# Designing a minibinder against an HTH merR-type domain-containing protein

The target, a Paenibacillus HTH merR-type domain-containing protein: MAWLSVADVSDRAGIPPETVRRYITRHSLHLQVKKGHKSYSIAENCIPVFIQIRTLYAAGKTAEDVETELLRSGRPTIISVNADGESVNVNVIENLAVLDTKMNAIMTMLMNVDERLKEGEKNRSEMNENIKDICEQVMNVHKEVATATEQFQEIQKNQKETRDQLVEIVSRIETHGKRRGLLEWFKR

The starting binder, 66 residues in three helices: SSELTKKALRQIKVIMRKGDDPFEMYRLLFRLSLRMLGDPEVQKAADKAMKKAYKKIMKKIKKRAQ

In silico complex, binder last:
Amino acid sequence: MAWLSVADVSDRAGIPPETVRRYITRHSLHLQVKKGHKSYSIAENCIPVFIQIRTLYAAGKTAEDVETELLRSGRPTIISVNADGESVNVNVIENLAVLDTKMNAIMTMLMNVDERLKEGEKNRSEMNENIKDICEQVMNVHKEVATATEQFQEIQKNQKETRDQLVEIVSRIETHGKRRGLLEWFKR
Amino acid sequence: SSELTKKALRQIKVIMRKGDDPFEMYRLLFRLSLRMLGDPEVQKAADKAMKKAYKKIMKKIKKRAQ
Repeated sequence: MAWLSVADVSDRAGIPPETVRRYITRHSLHLQVKKGHKSYSIAENCIPVFIQIRTLYAAGKTAEDVETELLRSGRPTIISVNADGESVNVNVIENLAVLDTKMNAIMTMLMNVDERLKEGEKNRSEMNENIKDICEQVMNVHKEVATATEQFQEIQKNQKETRDQLVEIVSRIETHGKRRGLLEWFKR
Repeated sequence: SSELTKKALRQIKVIMRKGDDPFEMYRLLFRLSLRMLGDPEVQKAADKAMKKAYKKIMKKIKKRAQ
């Protein structure tokens, strides 16, 4: 996945850089962004989200309405972004997209049941079985979310441990590198 | 307690306040919970809100099935 600067997002989306920064501040819940000391790194797949934000504001929507619409119409691949900008494992992202798709399908099935009842559907036995199956699917999706939560927390823990180990290794290398002769020897 | 945690909790309140369609409310709450999967506070709040929306869905369907 490519990571873009604010200037890159500005060029690709046709949105002024200060406006891009404002959208990051206001709508960070819906954007995959890494905040550095003086800069942002934005996931390339967020370009459509920036364009959508601009379009919604142009239509006169409030920031609150924009937030709601971003949830309603957002792509599944943006679901797992956290404010601290840590990358999420590709397998976790794919699993979250599958869960989102399953829940959308479940809600569509419930809406279809409601519509059939409204139209005078008479087969109570079939409707009751459909409702039971849908309730079971909801329960199963909740179990899958709980599993994904545990896996995500484990990934975050492992990433922290890896970073801590890398920091220690770099510190050891820097200590050896401060020995003048060693560094000069390698540069010859 | 993070800034994203606060934003997510506010969004849950907005969804529950403005929601007139419990199917849509449930979908939005579930999607928000997935975005904040590593946040136990958001998970707990989203679960509670989704249970309320789910109750409204089931009440509506049961009423029509009578």

The site is mostly helical. Binder helix 1 lies against target Ser28, Leu29 and an acidic patch around Glu64. Helix 2 spans target Leu71, Arg72, Asp100 and a methionine-rich surface, while helix 3 runs past target His142 and Cys135 toward Asp114. All structures and outcomes here are computed, and none is measured. Each variant is compared with the parent sequence, meaning the best design so far.

## Around target Leu71 and Ser28

The first variant puts valine in place of Ile15 and phenylalanine in place of Arg31. Ile15 only grazes target Leu71. Arg31 rests on that leucine, hydrogen-bonds to the target backbone at Leu71, Arg72 and Gly74, and forms a salt bridge with Asp100.

Carrying both replacements, the binder forms a predicted interaction far weaker than the parent's. No reliable pose emerges, and both are dropped. Losing the arginine's polar network is the likelier cause, although neither change is tested alone.

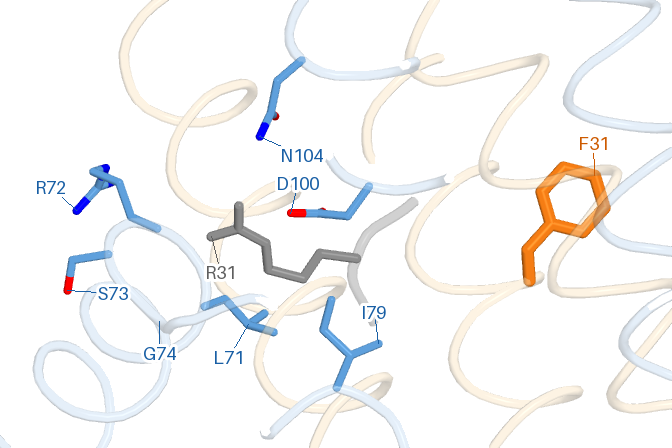
Phenylalanine in place of Arg31, overlaid on the parent pose, with the old side chain gray, the new one orange and target residues including Leu71 and Asp100 blue. Each close-up shows one of several predicted models, with close polar atoms joined by dashes; the discussion ignores those that don't recur across predictions.

Next is glutamine in place of Lys7, which hydrogen-bonds to target Ser28 and the Thr25 backbone. The predicted binding outlook is neutral. Glutamine keeps both bonds, adds one to the Ser28 backbone and touches target Leu29, suggesting that the positive charge is dispensable. The parent keeps lysine.

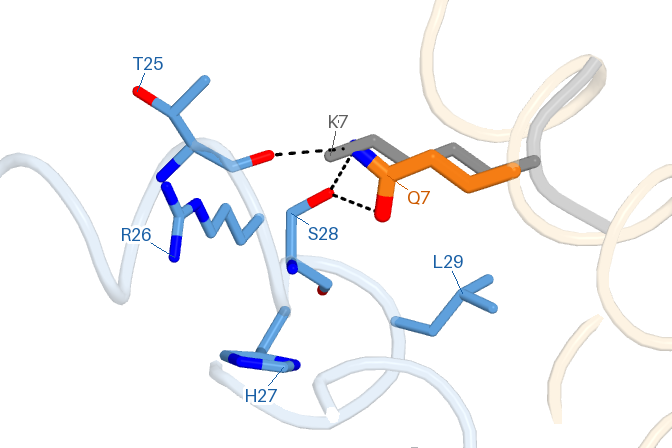
Glutamine in place of Lys7, beside target Thr25, Ser28 and Leu29.

## Helix 3 at target Asp114

This variant has asparagine in place of Arg64, which forms a salt bridge with target Asp114 and lies against Leu117 and Lys118. Following the replacement, the complex shows improved predicted binding, and Asn64 joins the parent sequence.

Asparagine hydrogen-bonds to Asp114 and retains the other two neighbors, while binder Arg27 gains packing against target Asn104. A neutral amide may suit this spot because it engages the aspartate without bringing positive charge near Lys118.

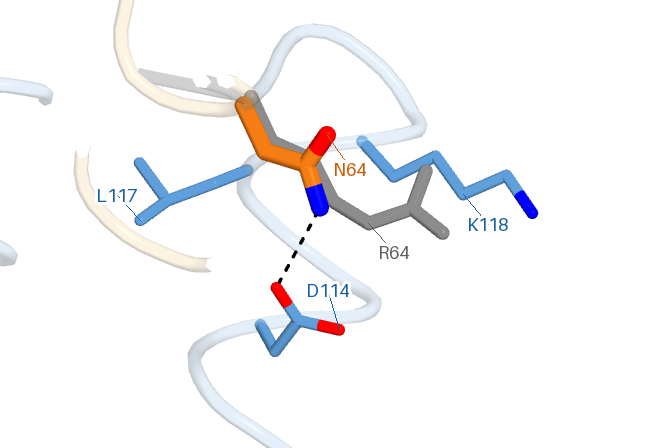
Asparagine in place of Arg64, with target Asp114, Leu117 and Lys118.

## The target's Leu29 loop and acidic patch

Now take lysine in place of Gln11 and threonine in place of Met36. Gln11 touches target Glu67 and hydrogen-bonds to Thr68, while Met36 covers target Leu29. Predicted binding with this pair worsens sharply, leaving no dependable pose, so it is discarded. Charge near target leucines could be costly, as could a short, beta-branched threonine in a helix, but the effects cannot be separated.

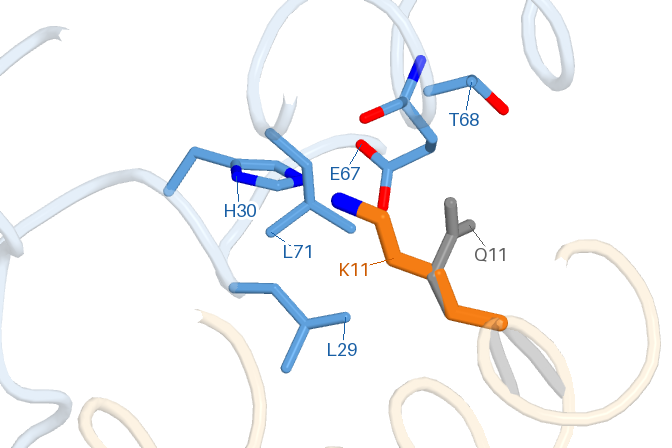
Lysine in place of Gln11, overlaid on the parent pose near target Leu29, Glu67 and Thr68.

Another variant puts valine in place of Arg35, which in the current parent hydrogen-bonds to target His30, touches Thr77 and makes a backbone hydrogen bond with Ser80. What this does to predicted binding is reduce it greatly. The binder has no convincing placement, and arginine stays. Valine's side chain cannot hydrogen-bond and favors helices less, and either property might matter.

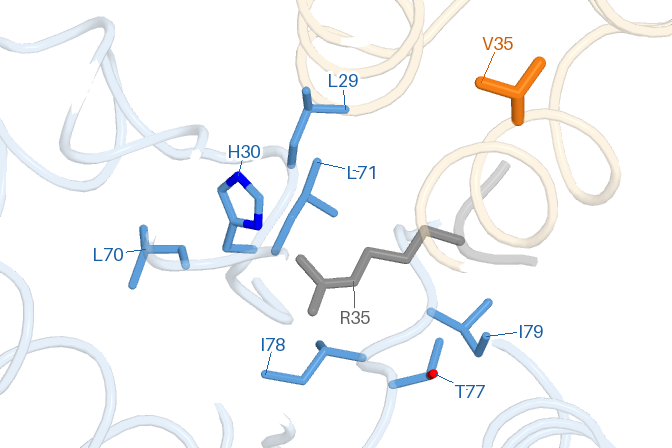
Valine in place of Arg35, overlaid on the parent pose near target His30, Thr77 and Ile79.

Lysine in place of Gln11 returns, now with leucine in place of Ile15. The glutamine contacts target Glu67 and Thr68, and the isoleucine brushes Leu71. With these replacements, the binder's modelled interaction is far weaker than the parent's, and neither is kept.

Lys11 still hydrogen-bonds to Thr68, and Leu15 makes only glancing contact. However, binder Arg17 and Lys18 lose their respective salt bridges to target Glu64 and Asp65, and binder Arg31 loses its packing on Leu71. Lysine is common to both unfavorable pairs at position 11, which makes it a suspect without isolating it.

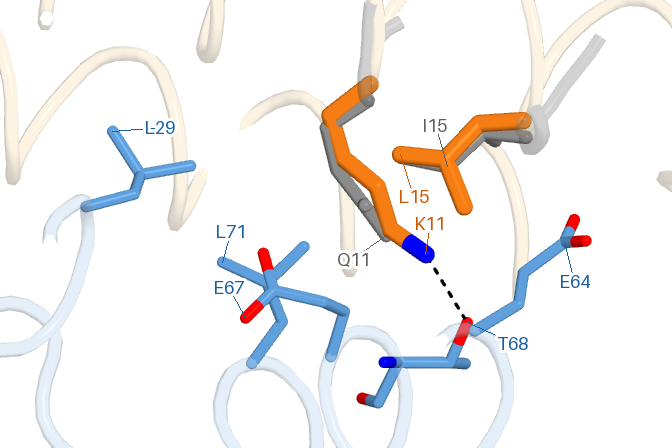
Lysine in place of Gln11 and leucine in place of Ile15, with target Glu67, Thr68 and Leu71.

Next comes tyrosine in place of Arg17, the salt-bridge partner of target Glu64. The computed binding outlook is negative, so arginine remains. Tyrosine finds no lasting contact, and a new hydrogen bond from binder Arg35 to the target Leu70 backbone apparently cannot compensate for the missing charge pair.

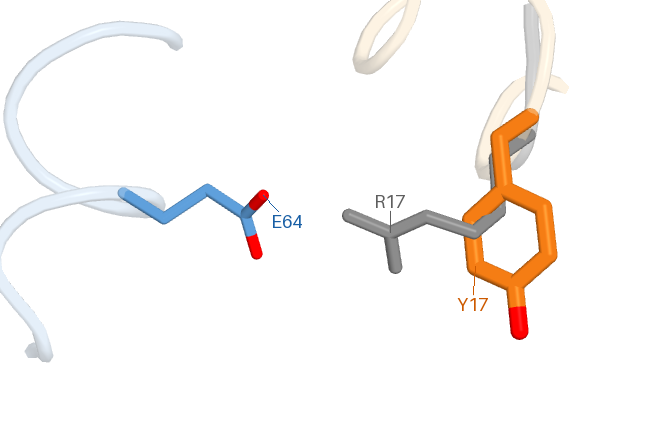
Tyrosine in place of Arg17, near target Glu64.

## Along the methionine-rich target helix

Here the changes are valine in place of Phe23 and lysine in place of Leu28. Phe23 sits against target Leu110, Met111 and Asp114, and binder Leu28 against target Leu71 and Arg72. Following these replacements, the complex shows severely impaired predicted binding and no trustworthy pose. Shrinking one hydrophobic side chain and charging another plausibly weakens two patches at once, though either could dominate. The parent is unchanged.

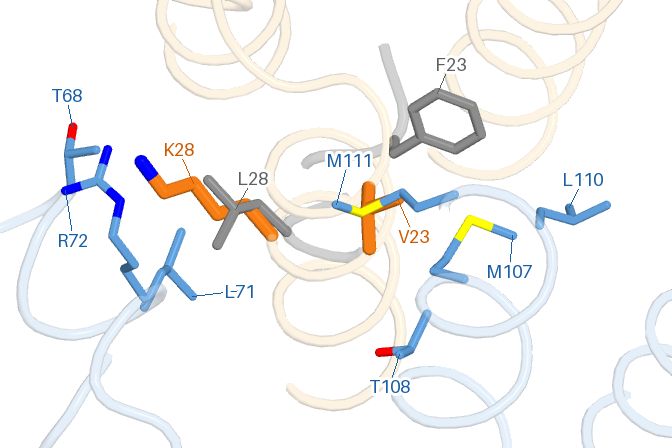
Valine in place of Phe23 and lysine in place of Leu28, overlaid on the parent pose near target Leu71, Arg72, Leu110 and Met111.

The next pair is methionine in place of Arg27, which touches target Asn104, and glutamate in place of Ile61, which touches target Asp114 and Ile131. Expected binding with the pair worsens greatly, no credible pose appears, and the variant is set aside. Glutamate looks the more awkward change, since it would put negative charge between an aspartate and a hydrophobic side chain.

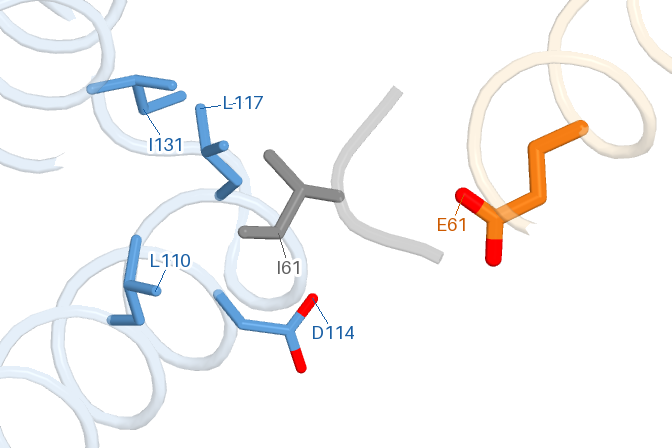
Glutamate in place of Ile61, overlaid on the parent pose near target Asp114 and Ile131.

Consider lysine in place of Leu34, which nestles among target Leu96, Leu99, Asp100 and Val145. What this variant does to predicted binding is essentially nothing. Lysine keeps contact with Leu96, hydrogen-bonds to its backbone and forms a salt bridge with Asp100. These polar gains may balance the lost hydrophobic packing. Leucine is retained.

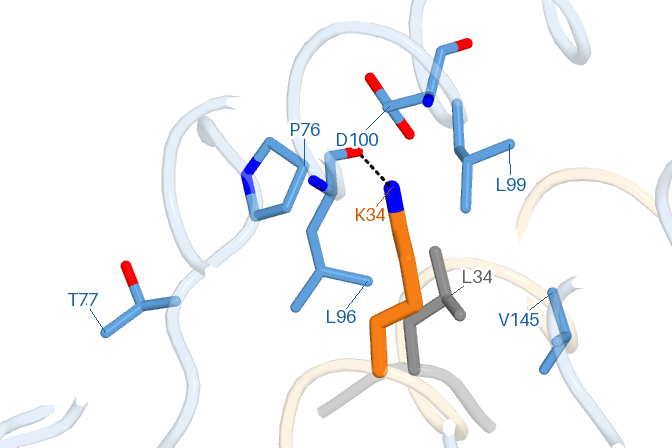
Lysine in place of Leu34, among target Leu96, Leu99, Asp100 and Val145.

## Between target Leu29 and Ile79

This variant puts leucine in place of Gln11, the residue touching target Glu67 and hydrogen-bonding to Thr68. Carrying leucine, the binder forms a stronger predicted interaction than the parent does, and Leu11 is carried forward.

Leucine gives up the hydrogen bond, keeps Glu67 and reaches target Leu29. Binder Met36 meanwhile loses contact with Leu29, as does binder Leu37 with target Leu96. Despite the nearby acid, position 11 seems to prefer a hydrophobic side chain, which also fits the lysine results.

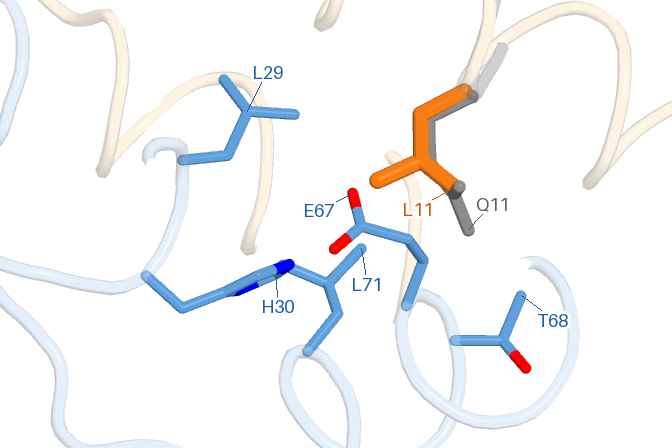
Leucine in place of Gln11, with target Leu29, Glu67 and Leu71.

Then comes asparagine in place of Arg35, which now hydrogen-bonds to the target Arg75 backbone and pairs backbone to backbone with Ile79. The modelled binding outlook is neutral, and arginine stays. Asparagine preserves the pairing, lies against target Thr77 and Ile79, and hydrogen-bonds to the Thr77 backbone. Set beside valine, this suggests that polarity or backbone fit matters more here than charge.

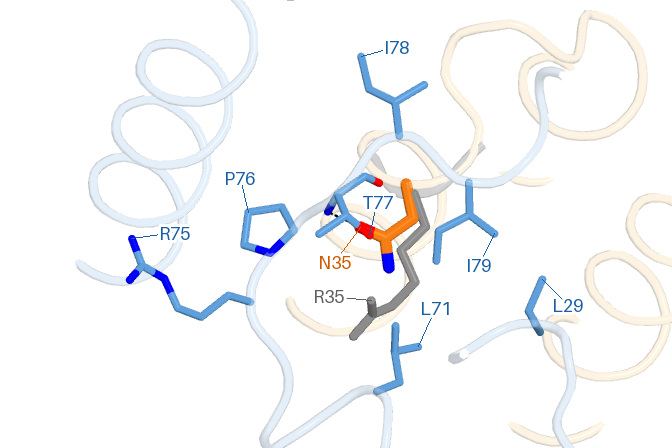
Asparagine in place of Arg35, with target Arg75, Thr77 and Ile79.

## Around target Met103 and Arg72

Now try arginine in place of Tyr26, whose ring lies on target Met103 and Met107 while it hydrogen-bonds to His142. Following the replacement, predicted binding is heavily impaired and the binder cannot be placed reliably, so tyrosine remains. Arginine can donate hydrogen bonds, but its charge probably suits the methionine surface much less than an aromatic ring does.

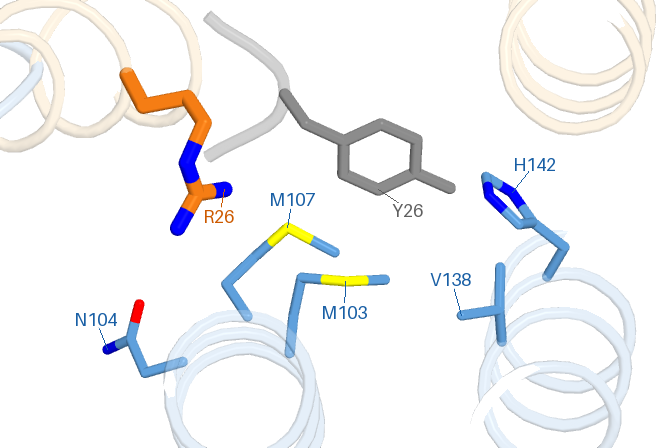
Arginine in place of Tyr26, overlaid on the parent pose near target Met103, Met107 and His142.

Another variant combines methionine in place of Arg27 with phenylalanine in place of Tyr54. Arg27 currently hydrogen-bonds to target Asn104, and Tyr54 touches target Val138. Predicted binding with this pair improves, and both enter the parent sequence.

Met27 fits against target Asp100, Met103 and Asn104, while Phe54 meets target Cys135. Binder Leu11 also reaches target Leu71, although binder Arg31 loses its bond to target Gly74. Better nonpolar packing is a plausible explanation, but neither replacement can take the credit alone. Methionine's acceptance here also points toward Glu61 as the problem in the earlier pair.

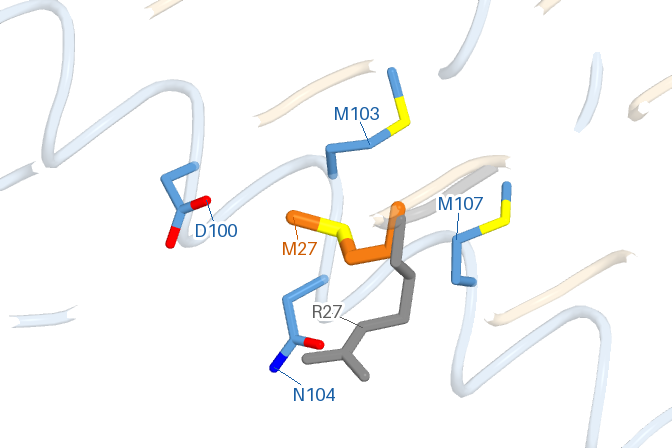
Methionine in place of Arg27, with target Asp100, Met103, Asn104 and Met107.

Next is proline in place of Glu24, which lies against target Arg72 and forms a salt bridge with it. What this does to expected binding, relative to the parent, is reduce it, so glutamate stays. Proline makes no persistent target contact, and binder Met27 trades target Asp100 for Met107. The lost salt bridge is the simplest explanation, though proline may also alter the start of helix 2.

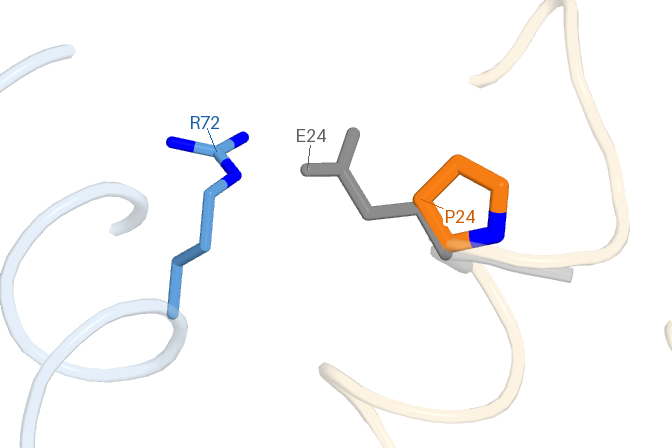
Proline in place of Glu24, near target Arg72.

## The whole interface

The best design overall: SSELTKKALRLIKVIMRKGDDPFEMYMLLFRLSLRMLGDPEVQKAADKAMKKAFKKIMKKIKKNAQ

It carries Leu11, Met27, Phe54 and Asn64. Its interface is confidently modelled, and its predicted binding is far better than that of the starting binder.

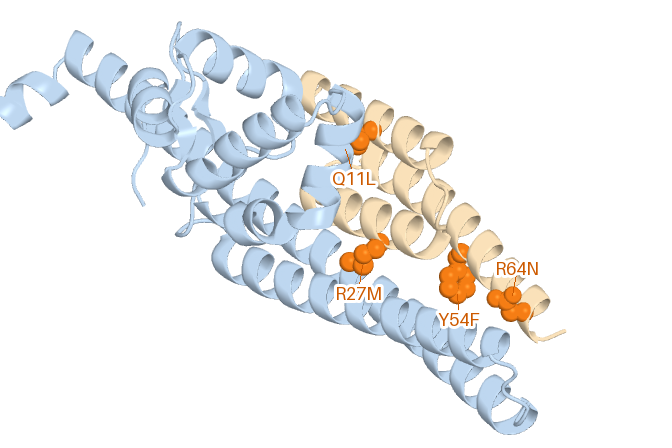
The final complex, with the target pale blue, the binder pale orange and side chains that differ from the start as orange spheres.

The predictions favor a hydrophobic center on binder helix 2. Aromatic residues at 23, 26 and 30 cover the target's methionine-rich helix, and leucine at 28 meets target Leu71, although of these only position 26 is tested alone. Leucine is favored at binder position 11, as are methionine at 27 and phenylalanine at 54 together.

Around that center, they favor matched polar partners: binder Arg17 with target Glu64, binder Glu24 with target Arg72, probably binder Arg31 with target Asp100, and a neutral amide at 64 beside target Asp114. The binder tolerates glutamine at 7, lysine at 34 and asparagine at 35. The predictions argue against breaking those salt bridges, arginine at 26 and valine at 35. On the less certain evidence of paired replacements, they also discourage a small side chain at 23, lysine at 11 or 28, and glutamate at 61.